Q: The target is a DUF695 domain-containing protein from Leptonema illini: MGNDLSQIHITESWKVLNLQTGTTNAIVRINEGLSSIKGHPSLSNRIGIAMPLPPEISMDDLNSIEDFLFDSSEASNNRFIIAVIITAPEFREFVLYLNDPSDAIKVIENMKRKYPKWQFQYYVKSDPNWEGYSEFLR

The starting binder is a nanobody, numbered sequentially along its chain: QVQLQESGGGLVQAGGSLRLSCVASGRISDSAYMVWFRQAPGKERKFVAAIGGSIILYAESVKGRFTISRDNAKNTVHLQMNSLKPEDTAVYYCHSINFARAREYWGKGTQVTVSS

Computed backbone of the complex, before any changes:
Amino acid sequence: MGNDLSQIHITESWKVLNLQTGTTNAIVRINEGLSSIKGHPSLSNRIGIAMPLPPEISMDDLNSIEDFLFDSSEASNNRFIIAVIITAPEFREFVLYLNDPSDAIKVIENMKRKYPKWQFQYYVKSDPNWEGYSEFLR
Amino acid sequence: QVQLQESGGGLVQAGGSLRLSCVASGRISDSAYMVWFRQAPGKERKFVAAIGGSIILYAESVKGRFTISRDNAKNTVHLQMNSLKPEDTAVYYCHSINFARAREYWGKGTQVTVSS
């Protein structure tokens, strides 16, 4: 019963930031609709999921991986939430917020099994103030 | 303004090892990635390895042979390169990028030459 997040309303309001840093172009997608729940006590952990983008990876591959994560979040009744997607030429990172890291780790292990051709790594960090999200806000 | 300086390049025989270092003149934010790139003559600059927080990523061509690490006390990132091959010959560049602040720095590069 404890940390039932099914009552949290998720507003979808994705903004695209084009970050040109001289020689590097990156695209950051951030769900600004999460500002109403950032810092929620039951979403105090951050998981970053990163993958290299080798030349042979296609947009279809990338879209499939992204769909897998969003579908998994929805199927979990938002036990984890994707807040930021960073795409640089050489890698992509998904930034997630959740209560129990094991919920996303199980999904990451399923993702590795579904997409064995691609490399995935992740970190877990306590982030009760959602610093990994708010750094991207004005 | 941060300046990055690479060291540790040189000439080595195939199968050998080198350890590159990249020293930052100032503090690099925890939200920044530190990245090694390499560029062979006449080729495009290629990703080698990145460290960002606790994330470590490798290009497939170096995975298992190269190890990236960070020493925050010394503002230094290292690239341990083992089992070197002639195709690893390149100028190696240290790169810092902070996506949230849209800020990057580049080192001047260090030459690595692997002879057969």

A: All structures and binding changes here are computed predictions rather than measurements.

Q: Should Ser54→Trp, in the binder's CDR2, go into an affinity-maturation round?

A: It is optional, since predicted binding is about the same. The starting design has no reliable pose, so serine's contacts are unknown. Tryptophan rests against the target's Tyr123 and Lys125 without a clear benefit, and serine stays.

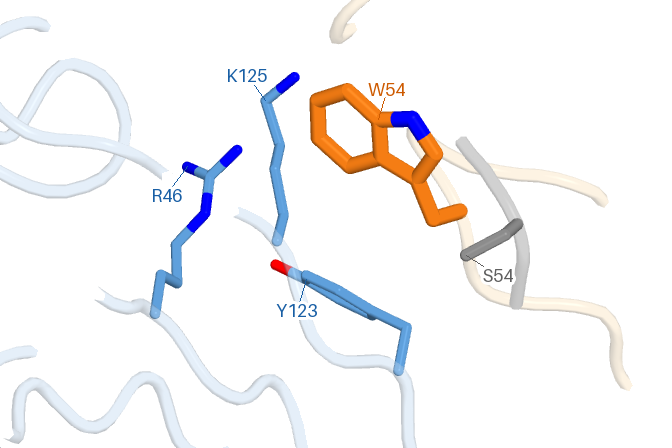
Ser54→Trp is shown with the target's Arg46, Tyr123 and Lys125, with the old side chain gray, the new one orange and target residues blue. In every panel, a dashed line is a polar contact in that particular model; only those that persist from model to model count as bonds in the text.

Q: Does Tyr33→Met, in CDR1, weaken or strengthen the association with the target?

A: It is predicted to weaken it. Methionine gives up the aromatic ring and hydroxyl, but neither version docks with confidence, so contacts cannot explain the loss. Tyrosine stays.

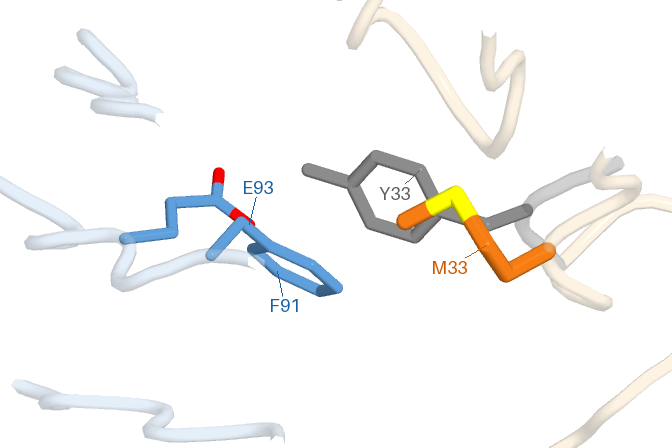
Tyr33→Met is shown with the target's Phe91 and Glu93.

Q: Say we engineer Ser31→Asp into CDR1. Gain, loss, or no real change?

A: A predicted gain. Where the serine version has no settled pose, aspartate forms salt bridges with the target's Arg46 and Lys125. Its negative charge probably helps anchor the loop at this positive patch. This becomes the best design so far.

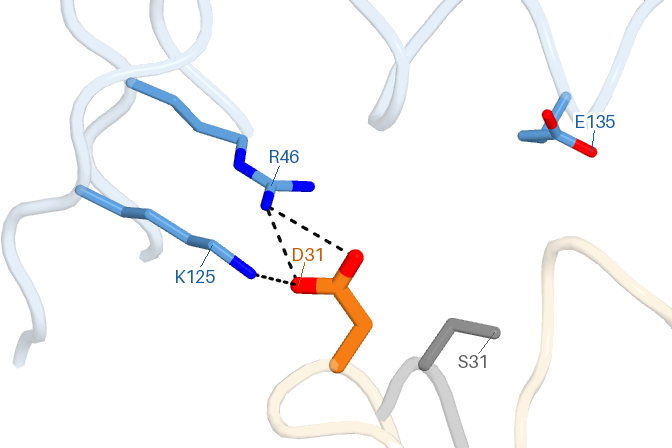
Ser31→Asp is shown with the target's Arg46, Lys125 and Glu135.

Q: True or false: compared with the best design so far, Asp31→Glu changes binding very little.

A: True, as modelled. Glutamate is one carbon longer but makes the same salt bridges to the target's Arg46 and Lys125, suggesting that charge matters more than exact reach. Aspartate stays.

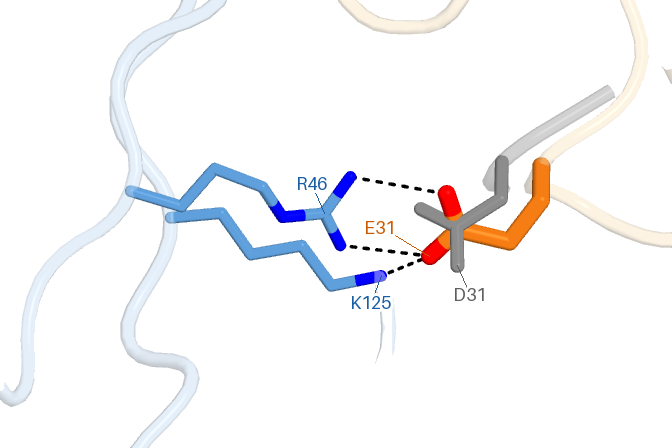
Asp31→Glu is shown with the target's Arg46 and Lys125.

Q: With Asp31 in the binder, does Tyr33→His help or hurt?

A: It hurts predicted binding. Tyrosine now lies against the target's Phe91 and hydrogen-bonds to Glu93. With histidine the pose becomes uncertain, perhaps because a smaller, more polar ring fills that space less well. The change is dropped.

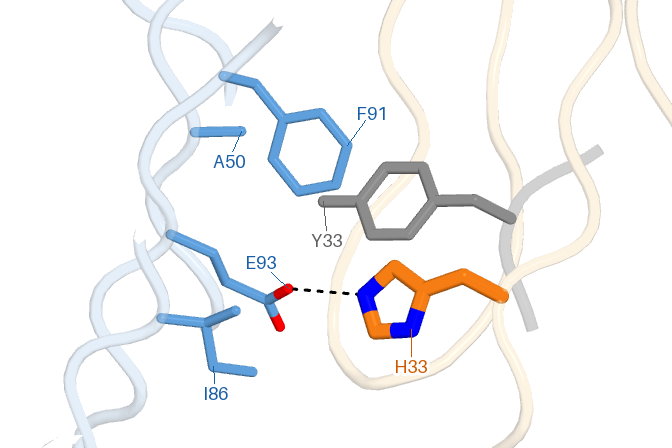
Tyr33→His is shown with the target's Ala50, Ile86, Phe91 and Glu93.

Q: Is Tyr33→Ile worth taking into affinity maturation?

A: No, it seems to undermine predicted binding severely. Isoleucine has neither a flat ring to lay against the target's Phe91 nor a hydroxyl for Glu93, which may be why no dependable pose emerges. Tyrosine stays.

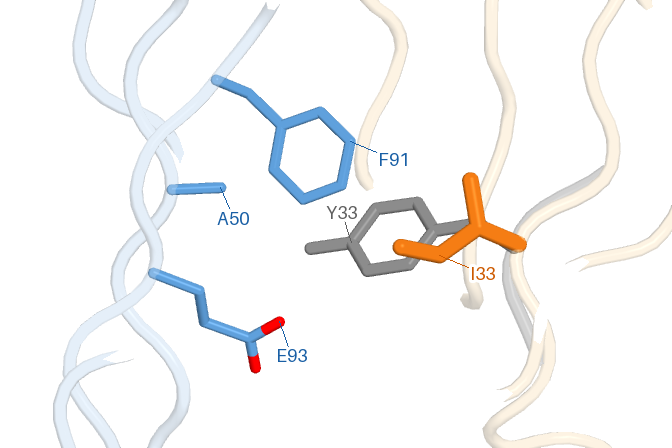
Tyr33→Ile is shown with the target's Ala50, Phe91 and Glu93.

Q: Would Tyr33→Leu weaken or strengthen the association?

A: It is expected to weaken it greatly, and is also dropped. Tyrosine's hold on the target's Phe91 and Glu93 again gives way to an uncertain pose. Moving the branch farther from the backbone is no remedy, so hydrophobicity alone appears insufficient.

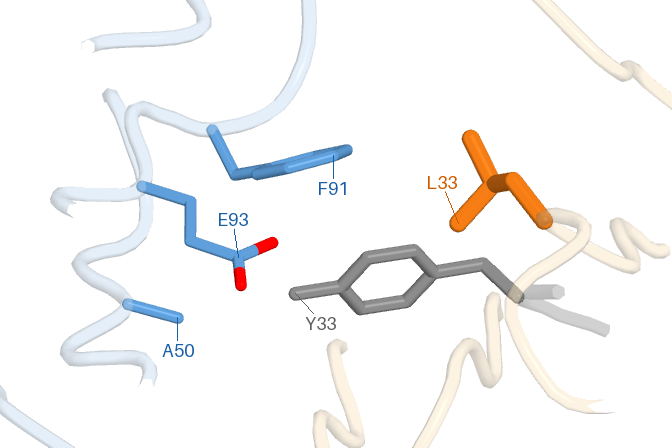
Tyr33→Leu is shown with the target's Ala50, Phe91 and Glu93.

Q: Suppose we put Gly52→Lys into CDR2. Gain, loss, or no real change?

A: A large predicted gain. Glycine only grazes the target's Tyr123, whereas lysine lies along that ring and forms a salt bridge with Glu93. These contacts apparently outweigh having the target's positive Arg46 nearby.

The interface also shifts elsewhere. The binder's Tyr58 backbone hydrogen-bonds to the target's Gln119, and the binder's Lys63 packs against that same glutamine. The binder's Glu104 gains a hydrogen bond to the target's Thr23, while its Ile56 loses a backbone hydrogen bond to the target's Gln121. Lys52 joins Asp31 in the best design so far.

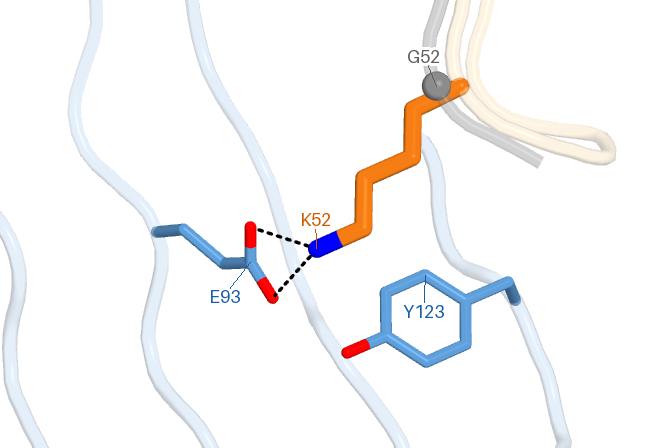
Gly52→Lys is shown with the target's Glu93 and Tyr123.

Q: True or false: with Lys52 in the binder, Asp31→Gly makes little difference to binding.

A: False, predicted binding deteriorates sharply. The salt bridges to the target's Arg46 and Lys125 vanish, and glycine makes no lasting contact. The binder's Ile97 and Glu104 also lose contacts with the target's Thr24. Although the binder's Lys52 no longer sits near the like-charged Arg46, that does not compensate. The acid seems to steady the wider interface, and it stays.

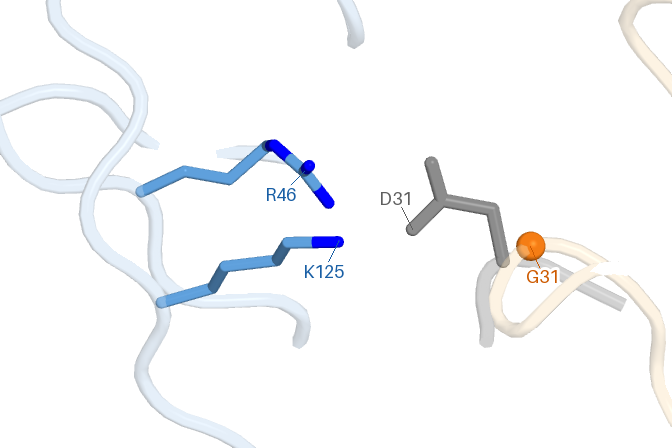
Asp31→Gly is shown with the target's Arg46 and Lys125.

Q: Does Tyr33→His help or hurt now that the binder carries Lys52?

A: It hurts badly in the prediction. Histidine keeps tyrosine's packing against the target's Phe91 and the hydrogen bond to Glu93, but no longer packs against Glu93. The binder's Tyr58 and Lys63 also lose their contacts with the target's Gln119. Tyrosine's size may help seat the binder in a way that a hydrogen bond alone cannot, and it is retained.

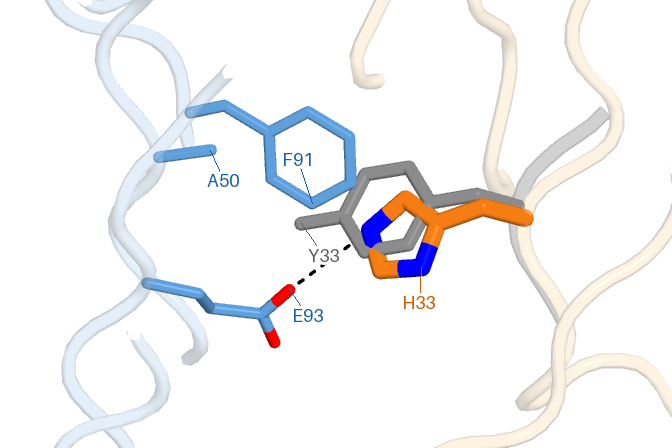
Tyr33→His is shown with the target's Ala50, Phe91 and Glu93.

Q: Should Ile56→Lys, in CDR2, go forward into affinity maturation?

A: Yes, it seems to boost predicted binding. Both residues only brush the target's Gln121, so the contacts do not explain the improvement. Lysine is carried into the best design so far.

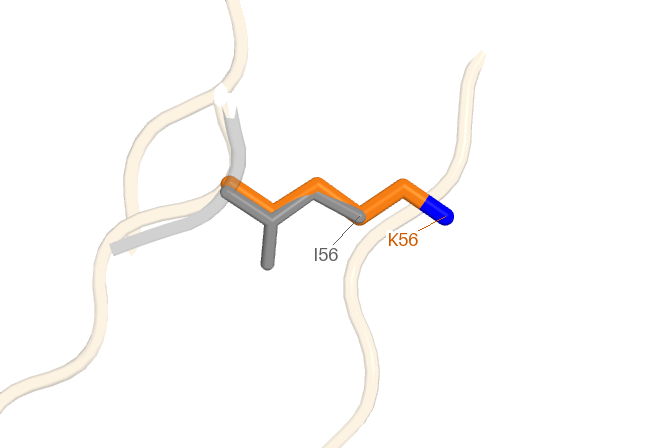
Ile56→Lys is shown with no target residue close enough to be drawn.

Q: Does Ser54→Ala weaken or strengthen the association?

A: It is predicted to do neither. Serine hydrogen-bonds to the backbone of the target's Tyr122, while alanine only lightly touches Gln121, Tyr122 and Tyr123. That bond appears dispensable, perhaps because water can satisfy the same groups. Serine stays.

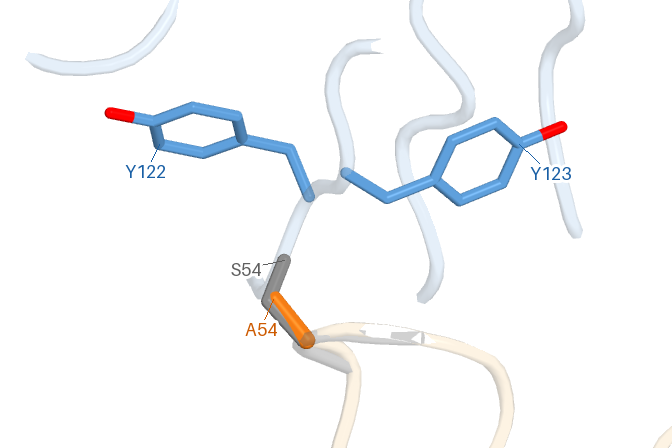
Ser54→Ala is shown with the target's Tyr122 and Tyr123.

Q: Say we introduce Ala102→Val in CDR3. Gain, loss, or no real change?

A: No real change in computed binding. Alanine just reaches the target's Thr21, while the larger valine packs against both Leu19 and Thr21. The added contact brings no clear advantage, so alanine stays.

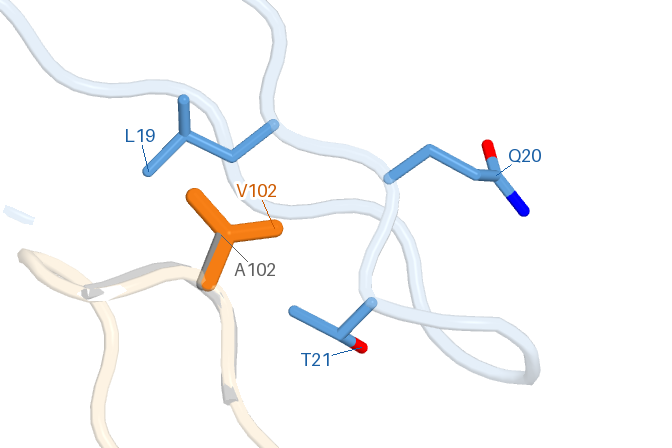
Ala102→Val is shown with the target's Leu19, Gln20 and Thr21.

Q: True or false: Phe99→Ala, in CDR3, leaves binding much as it is in the best design so far.

A: False, predicted binding falls steeply. Phenylalanine nestles among the target's Ala26, Ile86, Ala88, Phe91 and Phe136, a hydrophobic pocket between the strands and a helix. Alanine makes only glancing contact with Leu19, Ala26, Ile86 and Phe136, probably leaving the pocket largely empty. The binder's Leu57 also comes away from the target's Met51, and its Ile97 from the target's Thr21. Phenylalanine stays.

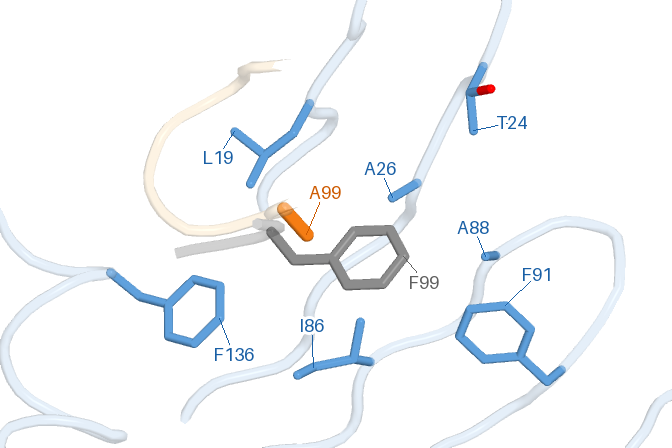
Phe99→Ala is shown with the target's Leu19, Thr24, Ala26, Ile86, Ala88, Phe91 and Phe136.

Q: Does Gly53→Arg, in CDR2, help or hurt?

A: It helps predicted binding. Glycine has no persistent contact, whereas arginine stretches along the target's Tyr123 and Lys125. The binder's framework residue Trp106 also gains packing against the target's Thr23.

There are costs: arginine sits near the target's positive Arg46 and Lys125, and the binder's Asp31 loses its salt bridge to Lys125. The extra packing seems to outweigh them, and Arg53 enters the best design so far.

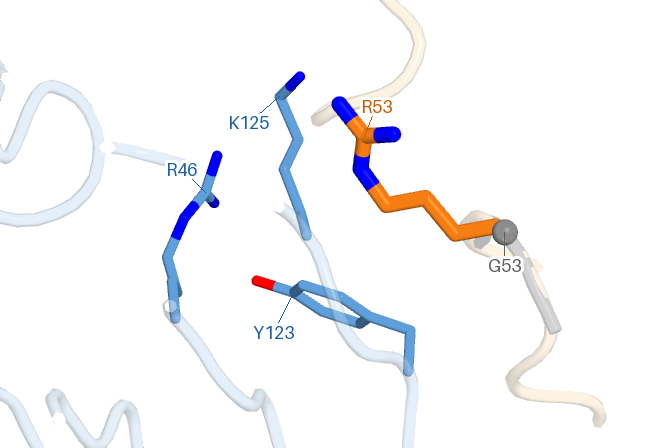
Gly53→Arg is shown with the target's Arg46, Tyr123 and Lys125.

Q: Does Ala100→Asn, in CDR3, belong in an affinity-maturation round?

A: It is optional, as modelled binding is essentially unaffected. Both residues sit against the target's Glu135 and Phe136, and asparagine adds a hydrogen bond to the backbone of Gly132. That bond may only repay the cost of shedding water. Alanine stays.

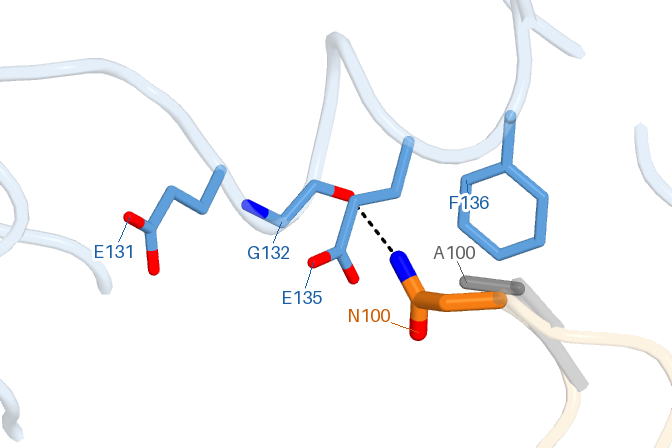
Ala100→Asn is shown with the target's Glu131, Gly132, Glu135 and Phe136.

Q: Would Phe99→Arg weaken or strengthen the association?

A: It weakens it greatly, according to the prediction. Where phenylalanine fills the hydrophobic pocket, arginine only skims the target's Ile86, Glu135 and Phe136. The binder's Tyr33 stops packing against the target's Glu93, and its Ala100 against the target's Glu135.

The binder's Glu104 gains contact with the target's Gly22, and its Arg53 is no longer near the target's Arg46, but neither makes up the loss. With alanine also faring poorly, the pocket appears to need bulk that is nonpolar. Phenylalanine stays.

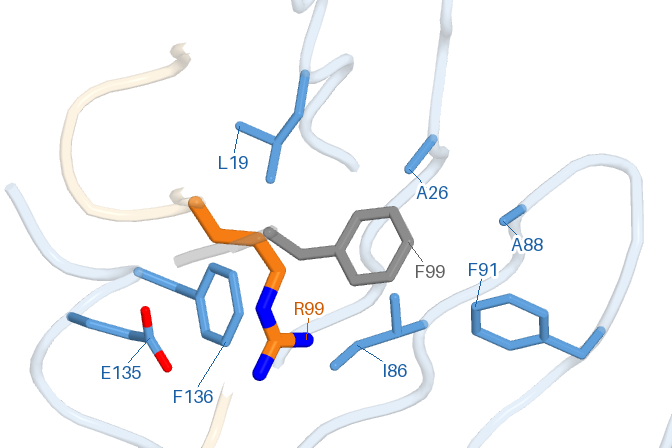
Phe99→Arg is shown with the target's Leu19, Ala26, Ile86, Ala88, Phe91, Glu135 and Phe136.

Q: Which design is best overall?

A: The one carrying Ser31→Asp/Gly52→Lys/Gly53→Arg/Ile56→Lys, which has a confidently modelled interface and far better predicted binding than the start: QVQLQESGGGLVQAGGSLRLSCVASGRISDDAYMVWFRQAPGKERKFVAAIKRSIKLYAESVKGRFTISRDNAKNTVHLQMNSLKPEDTAVYYCHSINFARAREYWGKGTQVTVSS

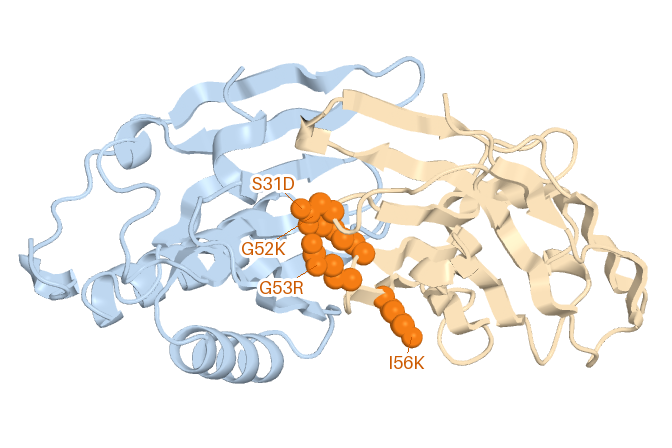
The final complex is shown with the target pale blue, the binder pale orange and the side chains that differ from the start as orange spheres.

Q: What does this target want from a binder?

A: The predictions favor aromatic anchors: the binder's Phe99 in the pocket around the target's Ile86, Phe91 and Phe136, and the binder's Tyr33 against the target's Phe91 and Glu93. They also favor an acid at binder position 31, facing the target's Arg46. Long basic side chains suit binder positions 52 and 53, where both lie against the target's Tyr123 and the binder's Lys52 pairs with the target's Glu93. Lysine is preferred over isoleucine at binder position 56, for reasons the contacts leave open.

The modelled interface also includes contacts that no round tests directly. The binder's Ile55 and Leu57 cover the target's Ala50 and Gln121, its Arg101 pairs with the target's Glu135, and its Glu104 hydrogen-bonds to the target's threonine-rich loop at Thr21, Thr23 and Thr24.

The changes tried at binder positions 54, 100 and 102 make little predicted difference, even when they add contacts. The predictions argue against removing the acid at 31, replacing Tyr33 with histidine or an aliphatic residue, and putting a small or charged side chain at 99.